# Nanobody design review: a clostridial biotin carboxyl carrier protein

The target is the biotin carboxyl carrier protein of acetyl-CoA carboxylase from Clostridia, possibly just one domain of it.

Target sequence: MDINDIYRIIDKFDASGCSELNLEMNGVCLGLKKTMHEAKCDVPVKKDNVRINTEQEQTVTTIQDVQPQSDEHIKEIKAPLVGTFYTAAGPDEEPFVKPGQSVHAGDVIGIIEAMKLMNEVTADCDGTVKEVAAENGTMVEYGQPLVILN

Starting nanobody (VHH): QVQLVESGGGLVQAGGSLRLSCAASGSPSYGDIMGWYRQAPGKERELVAAITFFGSTEYADSVKGRFTISRDNAKNTVYLQMNSLKPEDTAVYYCNFEKRIFENNRFLGEDYWGKGTPVTVSS

The predicted pose of the binder on its target:
């Protein structure tokens, strides 16, 4: 996430007419205080996705392993939280990424729904999609591989 | 270009009920947020209720327990059931659709607003 994304969030908040709104997007938690003008618009800023990750990590023992094989340049984009994984932006939309597609760091590769909230999953590095390892509409665990890059 | 078709408003006695609906054109997206705002004469537009595609809801404090928002994702339609109406609920109610469009490897937000549905609650 880069500074321009933060400024866009501030602009959206300002346009909404709420006092101060700190939007946290897609499992990314900005611990920054943007201003000292705390506002009363608490409602949309308070996403509970973070609590799900911290509260019930019971079964998320890692699967672990570093990818066995193939090539030590293979990279995985892993689930940042427990939830239901979706490969597209909507039920009638094409997948965000497909095998053979190039991705850049910051590109959206999937969505995880947790506690009725949408969380974007982005690539943390550049690469070419080798496979989408998690199935659309299925539950994924923290750290579970979602997309494999080569 | 999403089009919003609102219906359900009108005049009602205090204590009565109304149900608003708002249908949006196009296909739904997992990031969509739909809801209602209202504006009484001389006042600022305020949030009444909102709902996400996955069903997370939000209500203004003044309507909690009396209003219920719901949506039908297959019809891309949101409903506001307004019960125990009070004269202070009198306002023009605007459907809002915050559509999340995926383009160029990122989500972009676009806001769409209905033309407004008058609701008058008489005492």
């Amino acid at each position: 996430m880069d500074i321009n994304d933060i400024y866009r969030i501030i602009d959206k908040f300002d346009a909404s007419g709420c006092s101060e709104l700190n939007l946290e997007m897609n499992g990314v938690c900005l611990g920054l205080k943007k201003t000292m003008h705390e506002a009363k618009c608490d409602v949309p800023v308070k996403k509970d996705n973070v609590r799900i990750n911290t509260e019930q990590e019971q079964t998320v023992t890692t699967i672990q392993d570093v990818q066995p094989q193939s090539d030590e340049h293979i990279k995985e984009i892993k689930a940042p939280l427990v939830g239901t994984f979706y490969t597209a932006a909507g039920p009638d939309e094409e997948p965000f990424v497909k095998p053979g597609q190039s991705v850049h760091a910051g590109d959206v590769i999937g969505i995880i729904e947790a506690m009725k909230l949408m969380n974007e999953v982005t690539a943390d590095c550049d690469g070419t999609v080798k496979e989408v390892a998690a199935e659309n509409g299925t539950m994924v665990e923290y750290g579970q591989p979602l997309v494999i890059l080569n | 270009q999403v089009q919003l078709v609102e219906s359900g408003g009108g005049l009602v006695q205090a204590g009565g009920s109304l149900r608003l609906s708002c249908a949006a054109s196009g296909s739904p997206s997992y990031g969509d947020i739909m809801g209602w705002y209202r504006q009484a004469p001389g006042k600022e537009r305020e949030l009444v209720a909102a709902i996400t595609f996955f069903g997370s809801t939000e209500y203004a404090d003044s309507v909690k327990g009396r209003f219920t928002i719901s949506r039908d994702n297959a019809k891309n339609t949101v409903y506001l059931q307004m019960n125990s109406l009070k004269p202070e609920d009198t306002a023009v109610y605007y459907c809002n659709f915050e559509k999340r469009i995926f383009e160029n490897n990122r989500f972009l937000g676009e806001d769409y607003w209905g033309k407004g549905t008058p609701v008058t609650v008489s005492s």

The site combines the target's A88–P91 loop with nonpolar side chains including Y86, F96, V108, I111 and M118, and charged ones including D107, E113, K116 and E120. The nanobody reaches it with all three CDR loops. Numbering is sequential along each chain, not by an antibody scheme. All structures and outcomes here are computed predictions, not laboratory measurements.

## 1. N105K/F107L

In the binder's CDR3, N105 hydrogen-bonds to target D107, while F107 rests against target A89, F96, I111, M118 and E120. The prediction is that these swaps strengthen binding.

K105 lies against target D107 and forms a backbone-to-backbone hydrogen bond with V108. L107 gives up target A89 and M118 but adds V108, and binder R106 now bonds to the backbone of target G106. Binder P28 loses target P91, and binder F102 loses V108. The new backbone bonds suggest a better-seated CDR3, though neither swap can be credited alone. Both carry forward.

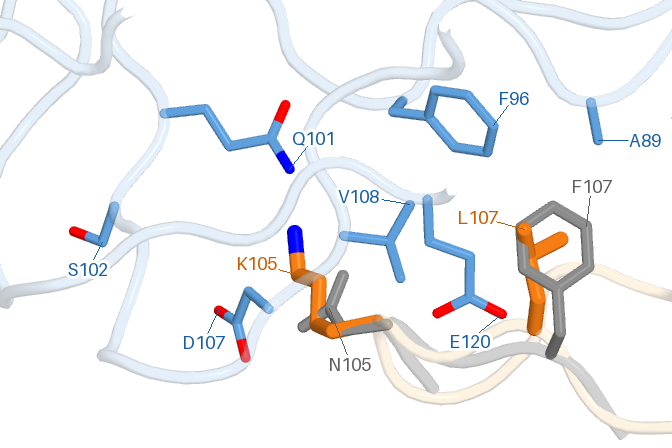
F107L and N105K near target F96, D107, V108 and E120, with old side chains gray, new ones orange and target residues blue. Here and below, any dashes link polar atoms that lie close in one sampled model; the text counts only contacts that most of the models share.

## 2. F54W/F102Y/L107W

Binder F54, in CDR2, touches target Y86, E113, K116 and M118. In CDR3, F102 meets target F96, and L107 covers F96, V108, I111 and E120. The swaps are expected to weaken the complex greatly.

No reliable binding pose emerges. All three side chains grow, so crowding is plausible.

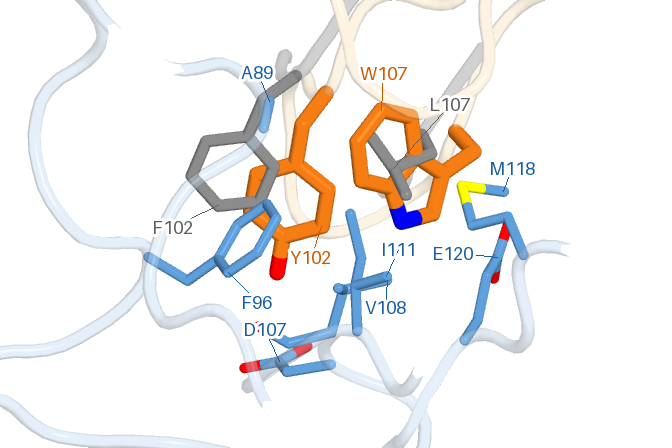
L107W and F102Y, laid onto the earlier pose, near target F96, V108 and I111.

## 3. Y30L/L107P

Binder Y30, in CDR1, lies along target Y86, A88–P91 and I111, with a backbone-to-backbone bond to A89. L107 occupies the patch around target V108. With these swaps, the binder may well bind far less avidly.

Its placement becomes uncertain. Leucine lacks tyrosine's broad face and proline constrains the CDR3 backbone, so either could be responsible.

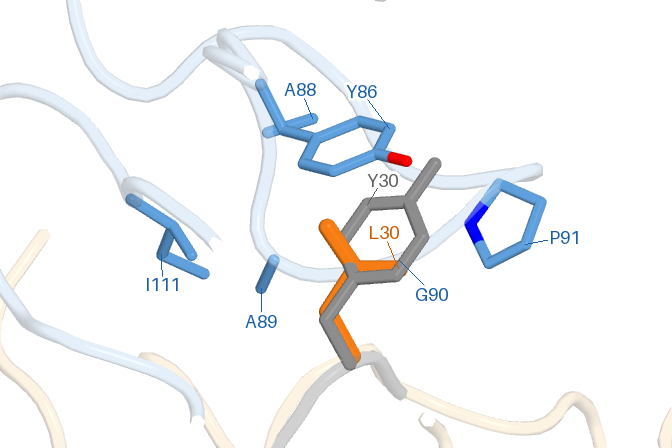
Y30L, laid onto the earlier pose, beside target Y86, A88–P91 and I111.

## 4. S29L/R106Y

Binder S29, in CDR1, grazes target A89, G90 and E93. R106, in CDR3, bonds to the backbone of target G106 and forms a salt bridge with D107. This mutant is predicted to bind worse.

L29 settles against target A89 and E93, and binder F102 gains A89 and V108, but Y106 finds no lasting partner. Binder K105 loses its backbone bond, and L107 leaves target F96 and V108. A loosened CDR3 probably outweighs the added packing.

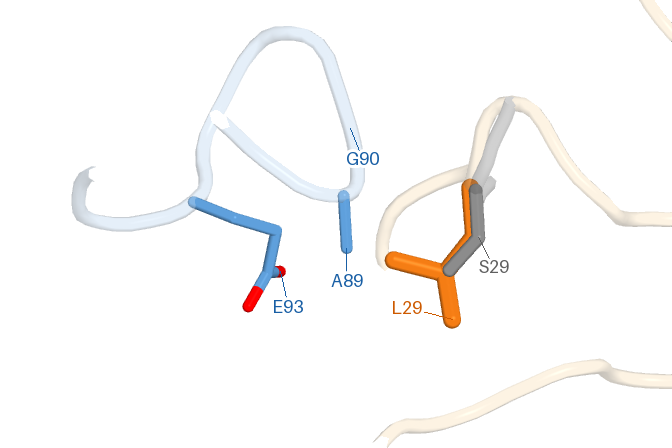
S29L beside target A89, G90 and E93.

## 5. S27Y/Y30Q/F54E

Binder S27, in CDR1, only brushes target D92 and E93. Y30 lines the target's A88–P91 loop, and F54 sits between target Y86 and K116. With these swaps, the modelled complex seems far more loosely bound.

There is no dependable pose to inspect. Two interface rings disappear, and the new glutamate may be repelled by target E113.

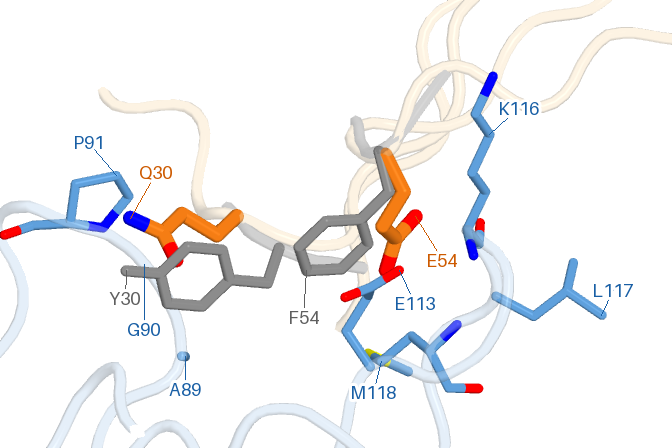
Y30Q and F54E, laid onto the earlier pose, near target A89, P91, E113 and K116.

## 6. Y30R/F102Y/L107Q

Binder Y30 contacts the target's A88–P91 loop, while F102 and L107 share target F96. The mutant is computed to be a much worse binder than the best design so far.

The pose shifts. R30 hydrogen-bonds to the target loop's backbone but misses I111, and Q107 retains only target E120. Binder Y102 packs more widely and hydrogen-bonds to E120, which also gains a salt bridge from binder R100, while R106 loses its bond to target G106. The new polar bonds apparently cannot replace the lost nonpolar packing.

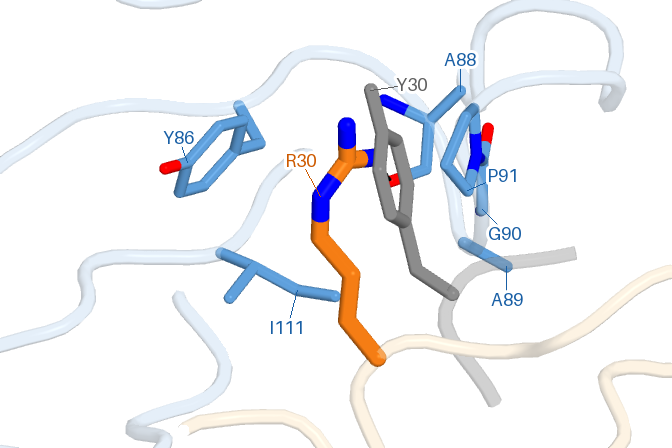
Y30R beside target Y86, A88–P91 and I111.

## 7. Y30I/E58T

Binder Y30 spans target Y86, A88–P91 and I111, whereas E58, in CDR2, has no persistent target contact. The prediction is that this pair sharply weakens binding.

The binder cannot be placed with confidence. Short, branched isoleucine probably fits the loop less well than a flat ring, although an indirect effect of E58T remains possible.

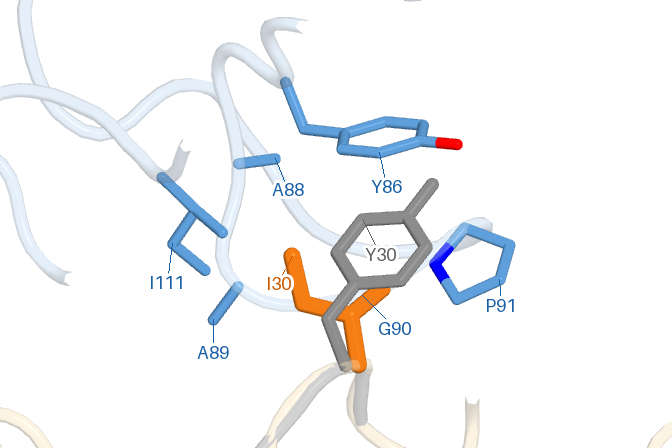
Y30I, laid onto the earlier pose, near target Y86, A89 and P91.

## 8. F54L/K105N/L107F

Binder F54 touches target Y86, E113, K116 and M118. K105 and L107, which revert here to their starting identities, both engage target V108. The combination is expected to weaken the complex severely.

No trustworthy pose results. This is the starting design with F54L alone, so it likely surrenders the CDR3 gains while also shrinking a CDR2 contact.

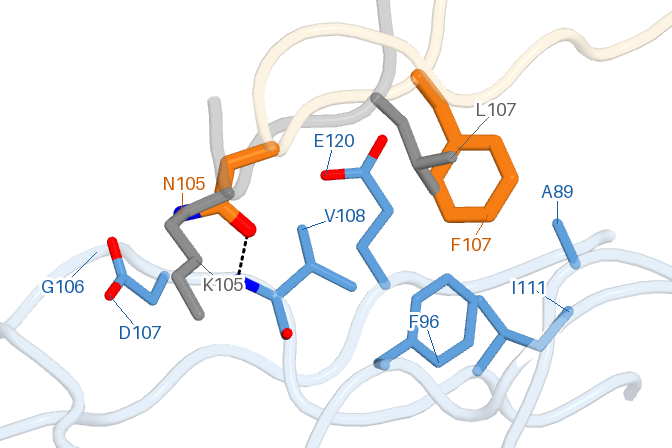
L107F and K105N near target F96, D107, V108 and I111.

## 9. Y30K/F102R

Binder Y30 lies on the target's A88–P91 loop, and F102 leans on target F96. With these swaps, the binder is predicted to hold on far less avidly.

The binding geometry is unresolved. Flexible, charged chains are probably poor substitutes for rings on these largely nonpolar surfaces.

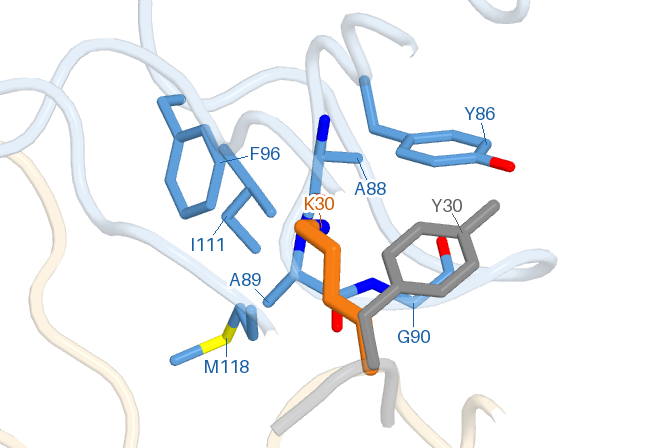
Y30K, laid onto the earlier pose, near target Y86, A89, F96 and I111.

## 10. S29R/G31K

In CDR1, binder S29 skims target A89, G90 and E93, and G31 skims A89 and M118. This mutant binds much worse, by prediction.

Yet R29 forms a salt bridge with target E93, and K31 forms one with E120 while touching I111 and M118. The contacts do not explain the result. Partly burying a lysine, or losing glycine's flexibility beside binder Y30, might be the cost.

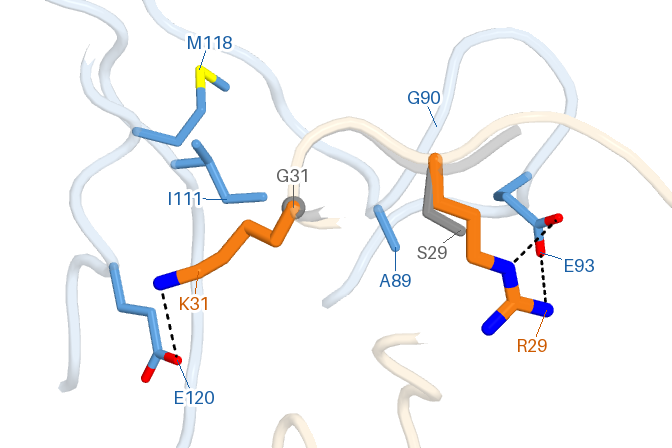
G31K and S29R near target E93, I111, M118 and E120.

## 11. S27G/F54L

Binder S27 makes glancing contact with target D92 and E93, and F54 meets target Y86, E113, K116 and M118. With these swaps, the modelled complex seems more loosely bound.

G27 has no regular partner, and L54 keeps only target E113. Binder P28 regains target P91, while Y30 gains a hydrogen bond to target N136 but loses I111. Leucine probably fills the phenylalanine's space incompletely, though S27G may contribute.

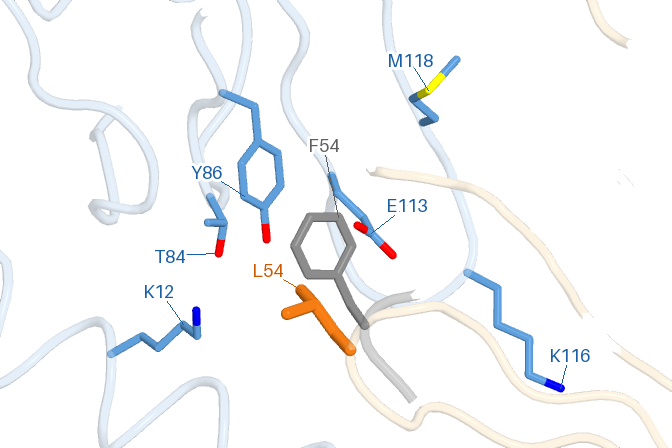
F54L near target Y86, E113, K116 and M118.

## 12. G55D/S56L/I101V

The best design so far is still N105K/F107L. In its CDR2, G55 brushes target K116 and S56 rests on it, while I101, in CDR3, makes no sustained target contact. The mutant is computed to be a better binder.

L56 reaches both target K116 and L117, while D55 still only grazes K116. Binder R100 gains a salt bridge with target E120, and F54 loses target M118. Leucine's larger nonpolar surface and a negative charge near K116 could both help, but no swap is isolated. All three carry forward.

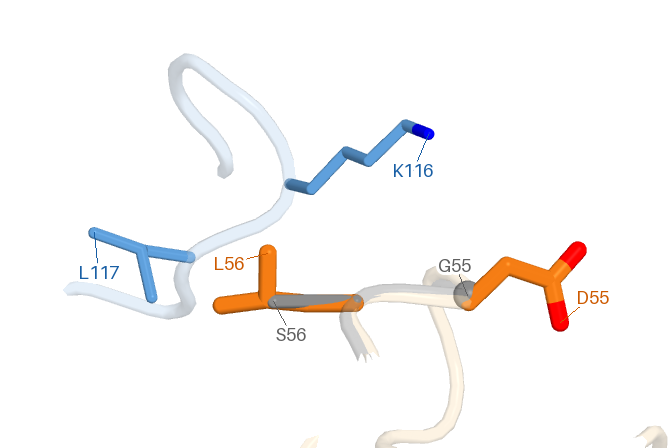
S56L and G55D beside target K116 and L117, with the old binder laid onto the new pose.

## 13. I33V/R100G

Binder I33, in CDR1, has no consistent target contact, and R100, in CDR3, pairs with target E120. The prediction is that these swaps strengthen binding.

Neither new residue holds a target contact. The pose shifts, binder F54 recovers target M118, and R106 stops packing against target G106 but keeps its hydrogen bond. Smaller side chains may let the loops settle better, despite the lost salt bridge. Both swaps carry forward.

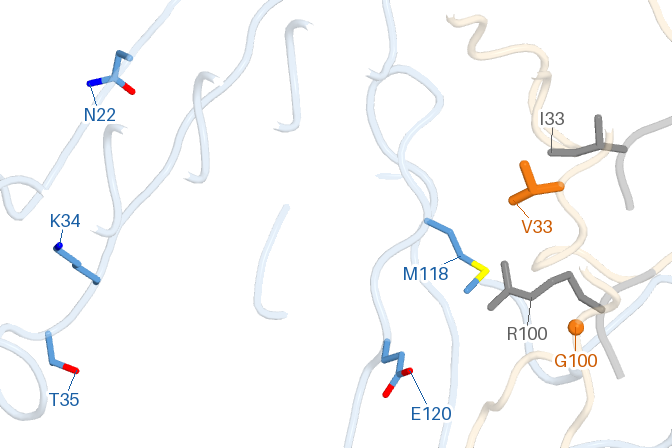
R100G and I33V, shown with target M118 and E120.

## 14. Y30F/T57Y/E58Y

Binder Y30 still covers target Y86, A88–P91 and I111. T57 and E58, in CDR2, have no stable target partners. The swaps are expected to weaken the complex greatly.

No convincing pose is found. Tyrosine's hydroxyl may matter, but the two bulky additions could equally disturb CDR2.

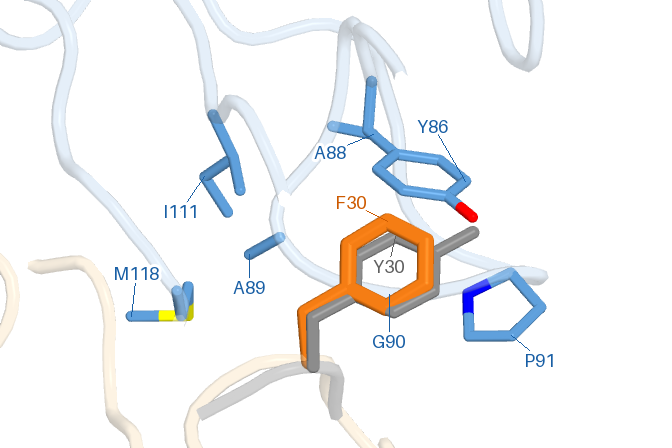
Y30F, laid onto the earlier pose, near target Y86, A88–P91 and I111.

## 15. A50Q/F54L/F102Q

Binder A50, in CDR2, makes no lasting target contact. F54 meets target Y86, E113, K116 and M118, and F102 touches target F96. With these swaps, the binder is predicted to bind far less avidly.

Its position on the target is uncertain. Losing two aromatic contacts is a likely cause, and Q50 may also crowd the binder itself.

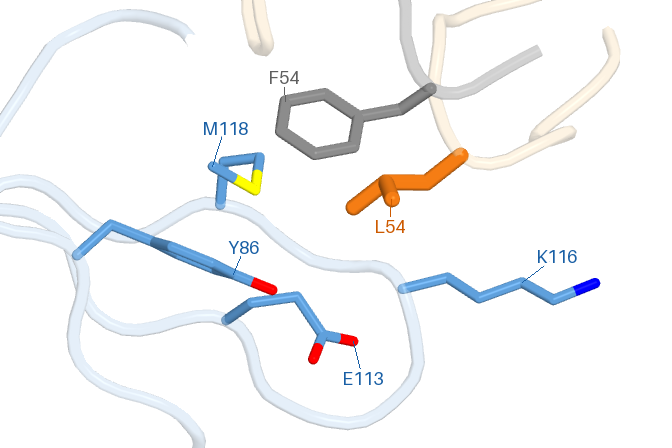
F54L beside target Y86, E113, K116 and M118.

## The resulting design

The best design overall is mutant 13, which carries I33V/G55D/S56L/R100G/I101V/N105K/F107L. It is predicted to bind far better than the start, with a confidently modelled interface.

Final sequence: QVQLVESGGGLVQAGGSLRLSCAASGSPSYGDVMGWYRQAPGKERELVAAITFFDLTEYADSVKGRFTISRDNAKNTVYLQMNSLKPEDTAVYYCNFEKGVFENKRLLGEDYWGKGTPVTVSS

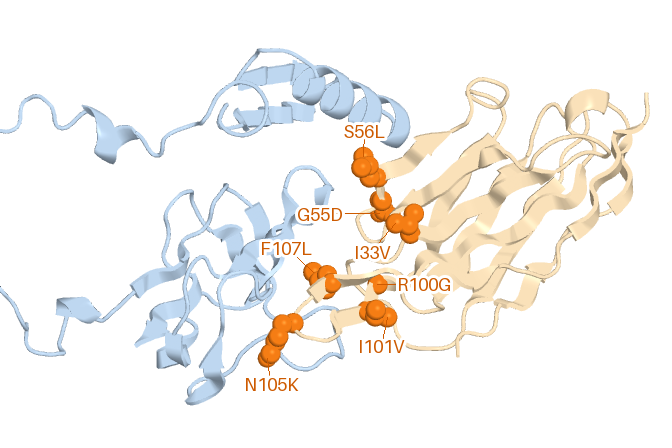
The whole final complex, with the target pale blue, the binder pale orange and side chains that differ from the start as orange spheres.

## What this target wants

The predictions favor aromatic binder residues in three places: Y30 along the target's A88–P91 loop and I111, F54 among target Y86, E113, K116 and M118, and F102 against target F96. Every mutant replacing one of them fares worse, although always alongside other swaps. Binder S29 and F53 add contacts with target A89 and P91, respectively.

In CDR3, the favored arrangement has K105 and R106 bonding to the target's backbone at V108 and G106, with a medium-sized nonpolar L107 over target F96, V108 and I111. Binder D55/L56/V101 and the smaller V33/G100 are favored as groups, with individual contributions unknown.

The predictions argue against combinations that enlarge the main nonpolar contacts, make them polar, or put long cationic chains on both sides of binder Y30. Salt bridges are a poor guide here: one to target E120 appears in both better and much worse mutants, and the final design does without it.